# Shaping a minibinder for a MafI family immunity protein

The target, a MafI family immunity protein from an unclassified Comamonas: MKTTTYTCGDKMVVFGKVEDLLFQLIAELKTIFSEVELNEIQKFIDVAEYGLALETVIAIYLEEKKSISSKALNLIECLGAAMSMDVKSLLKGL

The starting binder, 69 residues long: SREHRLALRDARNAIDENIHDPGALRAIRPFLRRLRDAIRADPSLPEQRRQVLERQINFGLGQIEAALQ

Predicted complex (target, then binder):
């Protein structure tokens, strides 16, 4: 039995589901990011570089000044927690 | 930084398109090295952004080296 239940802000998210969270994030971003931008992210996912994929999402968000939903931002934060990444520093653009 | 990301995206696409063409890969390799030098020398680039770009460049260089053996 597989579960996709998540708890934001808790490092005990469902392991093996980082890729699933990235697919949810991509789906949320489809109305905001261009197909070229989405492909840029997907290429890192295709080679299992999930950290680079998330960093690419953040880079595009900041550099292209995208207006993303609170759900997308929550997914970014959950992904950061799941991968032990300092997403707050990346979101500041420092 | 946007300019660096877009140049890197173009280089990565070129690697994928030419992964079976050793001559093309050898031509892309110095371009990635020059991009890495430019990123290292750019005083306006925050350290975290520089590190992200360098990881992406080093991944691309690794792809080329693996393909060239």
């Amino acid at each position: 039995m597989k579960t996709t239940t998540y708890t934001c802000g808790d490092k005990m998210v469902v392991f093996g589901k980082v890729e699933d969270l990235l697919f949810q994030l991509i789906a949320e971003l489809k109305t905001i990011f261009s197909e070229v931008e989405l492909n840029e992210i997907q290429k890192f996912i295709d080679v299992a570089e999930y950290g680079l994929a998330l960093e690419t999402v953040i880079a595009i968000y900041l550099e292209e000044k995208k207006s993303i939903s609170s759900k997308a931002l929550n997914l970014i934060e959950c992904l950061g927690a799941a991968m032990s990444m300092d997403v707050k520093s990346l979101l500041k653009g420092l | 930084s946007r300019e660096h990301r877009l140049a890197l995206r173009d280089a990565r696409n070129a690697i994928d398109e030419n992964i079976h063409d050793p001559g093309a890969l050898r031509a892309i390799r110095p371009f990635l090295r020059r991009l890495r030098d430019a990123i290292r020398a750019d005083p306006s680039l925050p350290e975290q952004r520089r590190q992200v770009l360098e990881r992406q460049i080093n991944f691309g260089l690794g792809q080329i080296e693996a393909a060239l053996q």

The target site is mostly helical. It mixes acidic residues (E40, E49, E55, E63, E64) with the basic K43 and nonpolar side chains such as F44, V47, L52, I60 and L90.

All structures and binding effects here are computed estimates, untested by experiment. Each mutant makes one or more swaps in the current lead, the best binder so far.

## 1. S1->K + R2->L + N13->Y

The starting binder has no reliable pose, so its contacts are unknown. What follows from changing its loop residue S1 along with R2 and N13 in helix 1?

Result: The mutant scores below the start and is dropped. Its pose is also uncertain, and no swap can be singled out.

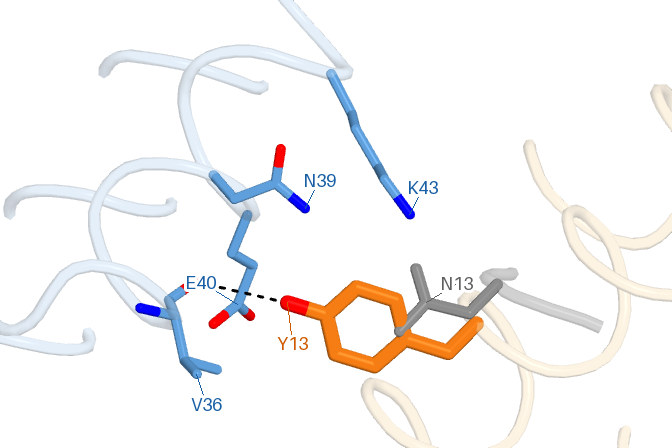
N13->Y, old side chain gray and new orange, with target V36, N39, E40 and K43 in blue. The close-ups each come from a single predicted structure, whose polar contacts are dashed; the discussion ignores those that don't recur across predictions.

## 2. Q56->K

Binder Q56, in helix 3, has no known partner. How does a positive charge fare here?

Result: Lysine is predicted to be harmful. Without a dependable pose, contacts cannot say why.

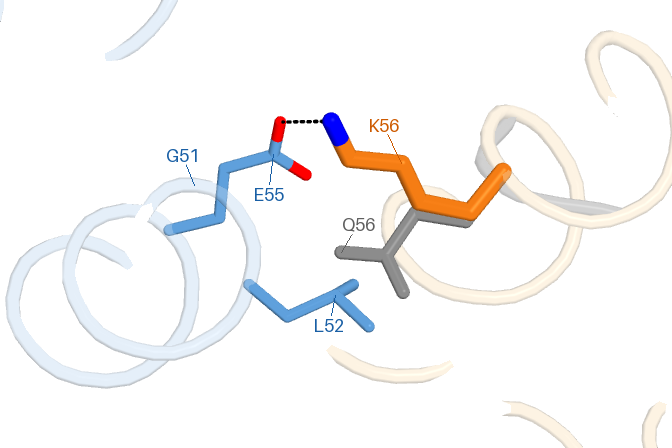
Q56->K near target G51, L52 and E55, with the old binder laid onto the new pose.

## 3. R2->K + D16->A + R55->M

Binder R2 and D16 lie in helix 1 and R55 in helix 3, their contacts unknown. What if the first stays positive and the others turn nonpolar?

Result: This mutant is predicted to bind more weakly. Its placement is unresolved, as is the cause.

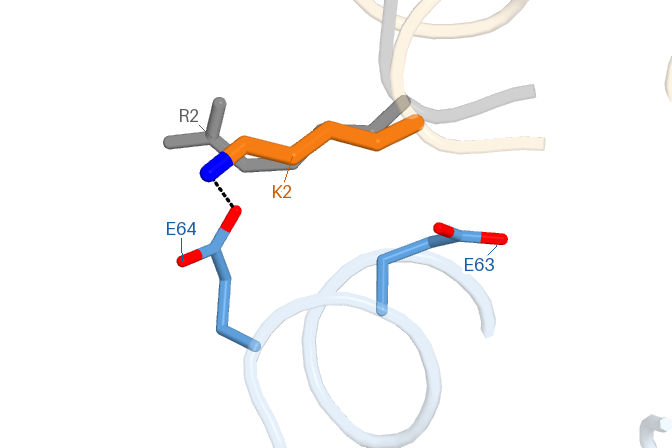
R2->K with target E63 and E64.

## 4. R12->E

What does reversing the charge do at binder R12, a helix 1 residue with no assigned contacts?

Result: Predicted binding is essentially unchanged, and the start remains the current lead. With neither binder reliably placed, the tie says little.

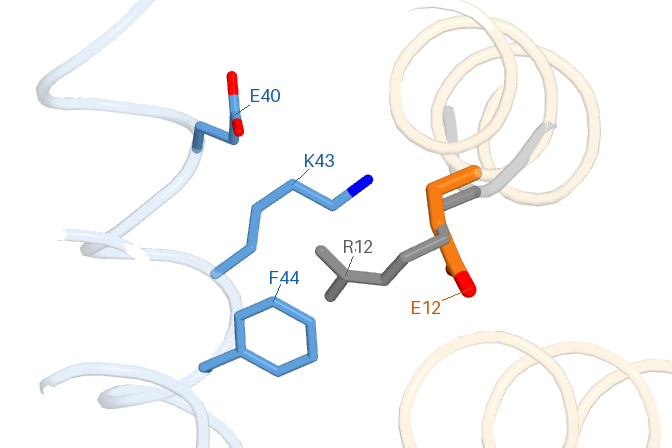
R12->E with target E40, K43 and F44.

## 5. R5->N

Binder R5, in helix 1, also lacks a known partner. Does a short, neutral amide suit it?

Result: Asparagine scores below arginine, and the pose stays doubtful.

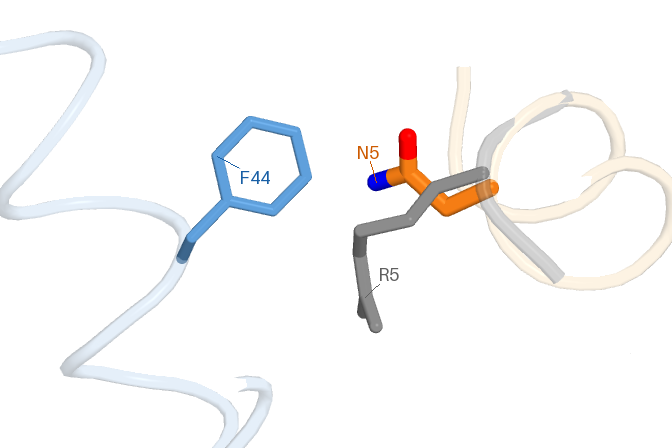
R5->N near target F44, with the old binder laid onto the new pose.

## 6. R5->K

What about lysine, which keeps the charge at the same position?

Result: It is predicted to be harmful, again without a settled pose. Both replacements remove arginine's guanidinium group, which may matter beyond its charge.

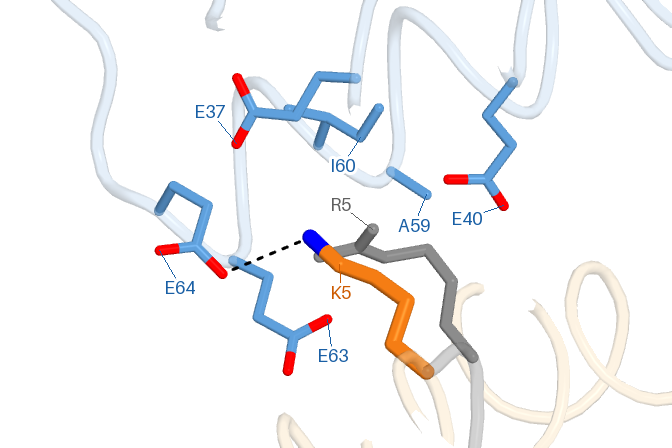
R5->K with target E40, I60, E63 and E64.

## 7. Q56->Y

How does an aromatic ring compare with binder Q56, whose contacts from helix 3 are still unknown?

Result: The mutant is predicted to bind more tightly and becomes the current lead. A defined pose appears, with Y56 hydrogen bonding to target E40 and resting against F44. Tyrosine probably suits this mixed patch by offering both a hydroxyl and a ring, which glutamine and lysine lack.

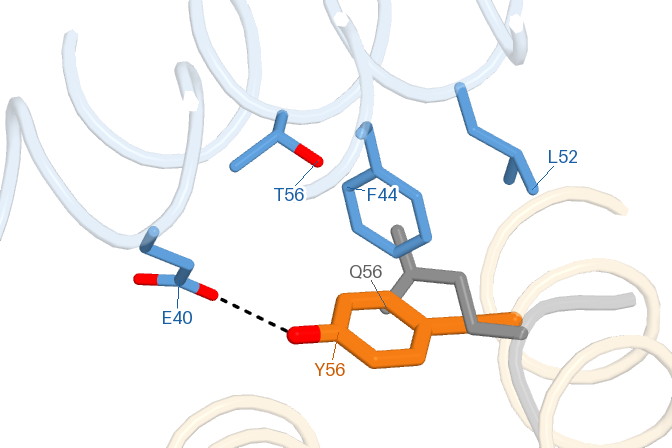
Q56->Y with target E40, F44, L52 and T56.

## 8. R49->P

Binder R49, in helix 3, forms a salt bridge with target E63. What does proline do here?

Result: It scores far below the current lead, and the pose becomes uncertain. Proline cannot form that bridge and may also distort the helix.

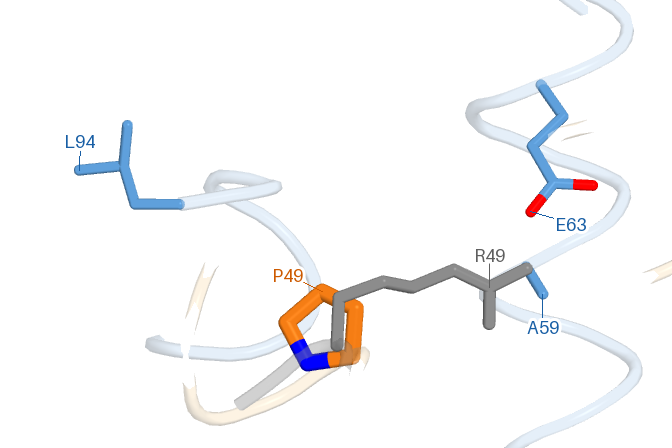
R49->P laid onto the earlier pose, with target A59, E63 and L94.

## 9. Q48->S

Binder Q48, in helix 3, lies against target S89 and L90. How does a smaller polar residue fare?

Result: The mutant is predicted to bind much more weakly and has no reliable placement. Serine may offer too little surface to cover L90.

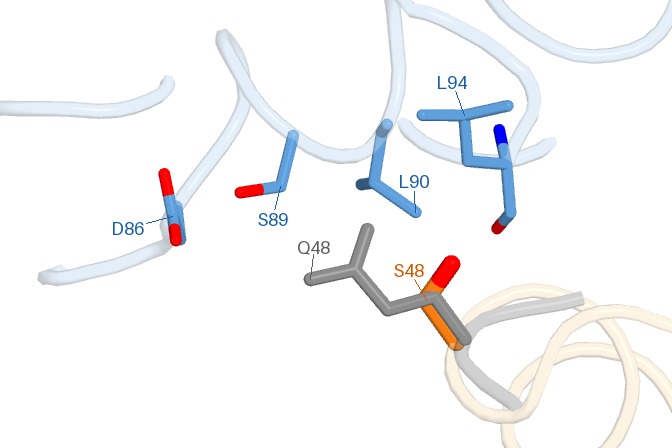
Q48->S laid onto the earlier pose, with target S89 and L90.

## 10. Q48->V

What if nonpolar valine replaces binder Q48 beside target S89 and L90?

Result: Valine is predicted to be helpful and is kept. It contacts L90, plausibly a better match for a hydrophobic side chain. Binder R49 gains hydrogen bonds to the target backbone at G93 and L94 and packs against L94, a contact that binder P46 loses.

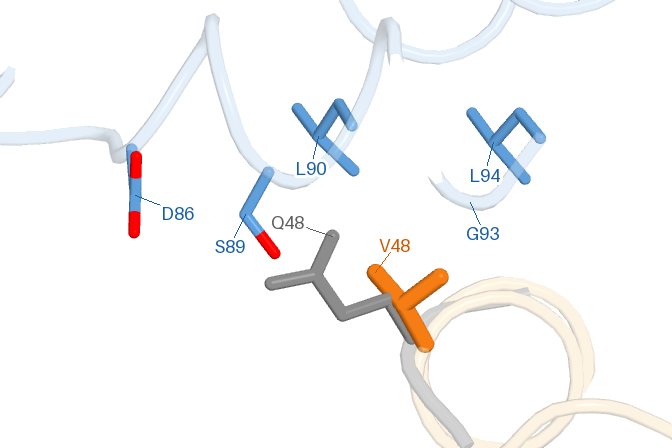
Q48->V with target S89, L90, G93 and L94.

## 11. V48->D

Binder V48 now touches target L90. What happens with aspartate, similar in size but charged?

Result: This mutant scores far below the current lead, with no clear pose. Burying a carboxylate against leucine is probably costly, which fits a nonpolar preference here.

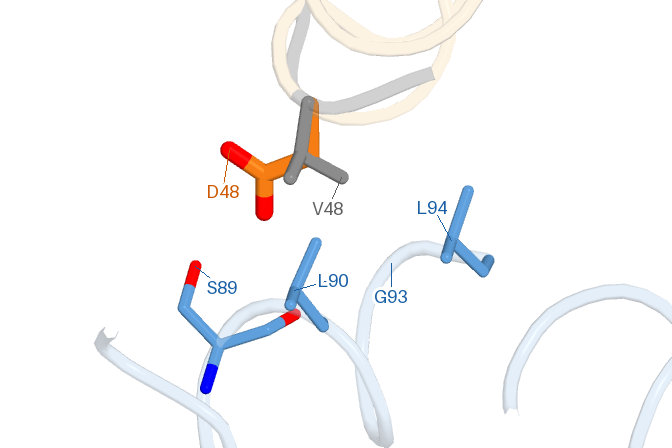
V48->D laid onto the earlier pose, with target S89 and L90.

## 12. R9->M + D16->P + R55->M

In binder helix 1, R9 leans on target E40 and D16 forms a salt bridge with K43. In helix 3, R55 pairs with target E55. What comes of replacing all three?

Result: The combination is predicted to be very harmful, leaving the pose unresolved. Lost salt bridges and a proline within a helix are plausible causes, but cannot be separated.

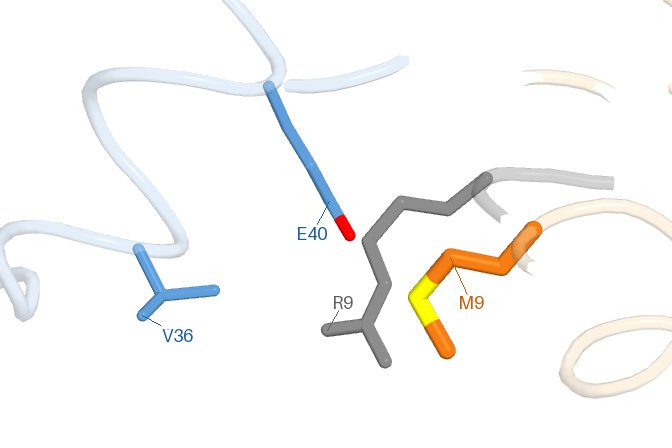
R9->M laid onto the earlier pose, with target V36 and E40.

## 13. L8->A

Binder L8, in helix 1, makes no lasting target contact. Does trimming it matter?

Result: The mutant is predicted to bind much more tightly and becomes the current lead. A8 has no steady partner either, but binder Y56, which had shifted to target L52 and T56, leaves them and regains its hydrogen bond to E40. The smaller residue may act indirectly, letting the helices settle differently.

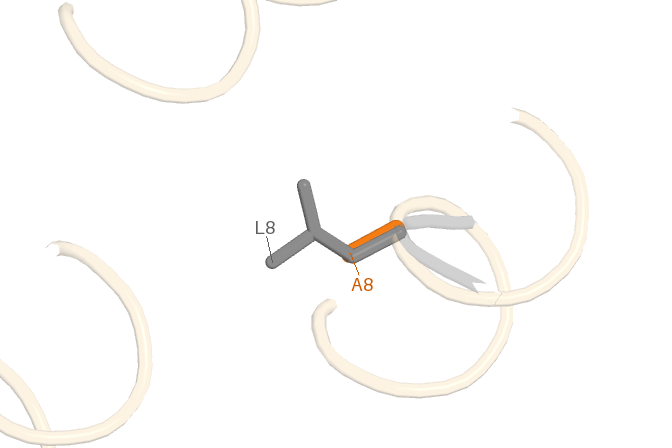
L8->A, with no target residue close enough to draw.

## 14. P30->T

Binder P30, in helix 2, has no persistent contact with the target. What does threonine change?

Result: The mutant scores below the current lead. T30 gains no stable contact, so the interface offers no explanation.

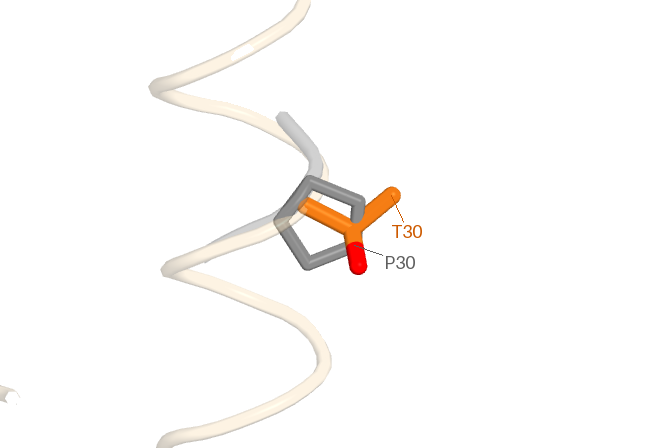
P30->T, with no target residue near enough to show.

## 15. D16->Y

Binder D16 packs against target K43 and pairs with its charge. How does tyrosine compare?

Result: The swap is predicted to be harmful. Y16 has no steady partner, and binder R49 stops packing against target L94. The missing salt bridge is the likeliest cause.

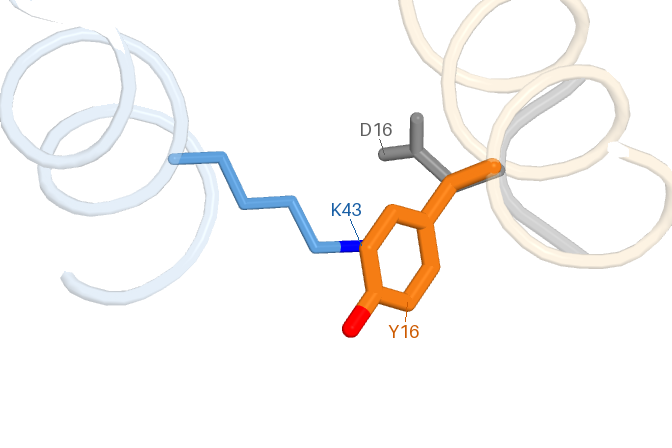
D16->Y with target K43.

## 16. R9->Y

Binder R9 rests on target E40. What is the effect of a ring at this helix 1 position?

Result: The mutant is predicted to bind far more weakly, and its placement becomes uncertain. A flexible, positive side chain probably suits the acidic neighbor better.

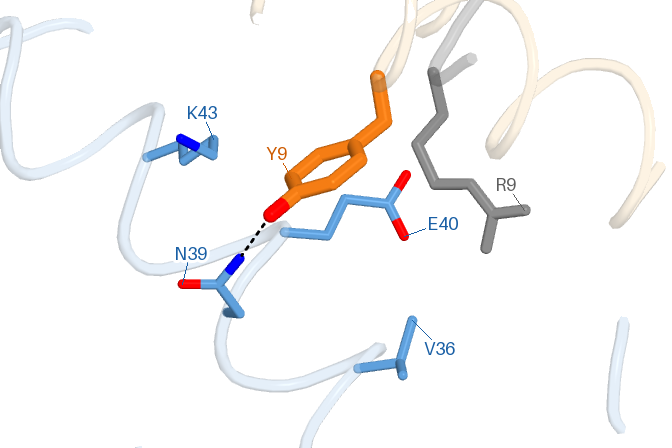
R9->Y with target V36, N39, E40 and K43.

## 17. A7->K + P46->L + I57->V

Binder A7 (helix 1) and I57 (helix 3) lack steady contacts, while loop residue P46 grazes target G93. How do these swaps fare together?

Result: The mutant scores above the current lead and replaces it. None of the new residues consistently touches the target. Binder S1 gains a hydrogen bond to target E63, while binder R49 loses its packing on L94. No single swap can take the credit.

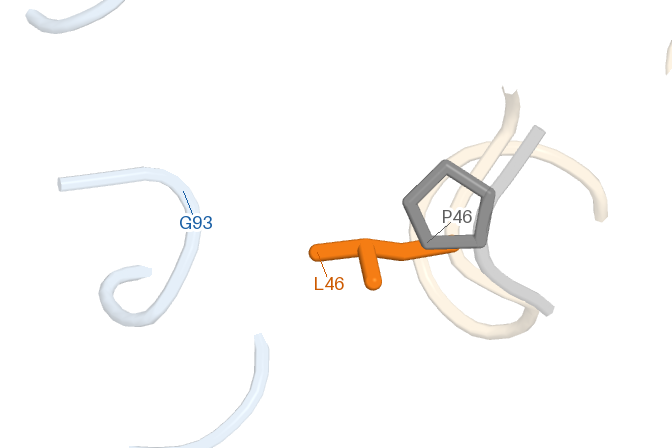
P46->L with target G93.

## 18. R12->E + N13->D + V48->P

Binder R12 hydrogen bonds to the backbone of target K43 and touches F44. Binder N13 also hydrogen bonds to K43, and V48 meets target S89 and L90. What do two acids and a proline bring?

Result: The mutant scores far below the current lead and is dropped. D13 forms a salt bridge with K43, and binder R9 gains one with target E40. However, E12 loses its hold, P48 only brushes its neighbors, and binder R5 stops packing against target E63. These losses apparently outweigh the gains.

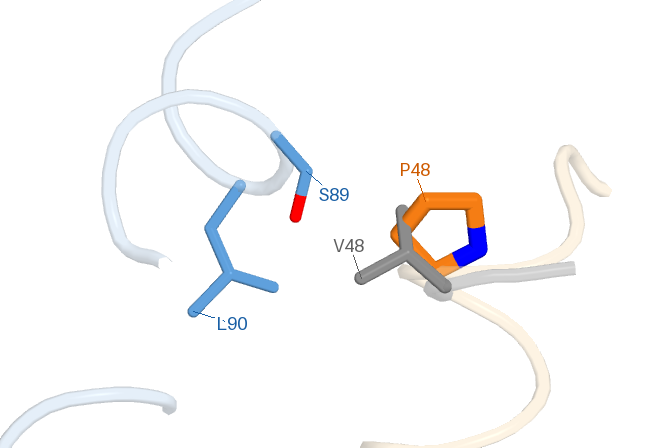
V48->P with target S89 and L90.

## What this target wants from a binder

The best design is mutant 17: SREHRLKARDARNAIDENIHDPGALRAIRPFLRRLRDAIRADPSLLEVRRQVLERYVNFGLGQIEAALQ

It carries A7->K + L8->A + P46->L + Q48->V + Q56->Y + I57->V and is predicted to bind far more tightly than the start, with a confidently modeled interface.

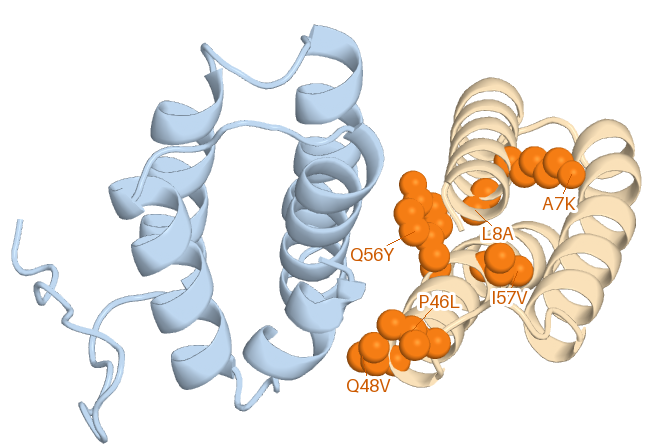
The final complex, target pale blue and binder pale orange, with side chains changed from the start as orange spheres.

In helix 1, the predictions favor arginines facing the target's acids: binder R2 pairs with E64, R5 bridges to E40, E63 and E64, and R9 lies against E40. Target K43 takes hydrogen bonds from binder R12 and N13, and appears to prefer an acid at position 16.

In helix 3, they favor nonpolar valine at 48 against target L90, and tyrosine at 56 against E40 and F44. Binder R49 and R55 supply positive partners for target E63 and E55. Binder V52 touches E55, and F59 covers target F44, V47, E49 and L52, though neither position is varied. Away from the interface, alanine is strongly favored over leucine at 8.

The predictions argue against serine or aspartate at 48, proline at 49, tyrosine at 9 or 16 and threonine at 30. Less securely, since the poses are uncertain, they also discourage lysine at 56 and replacing R5.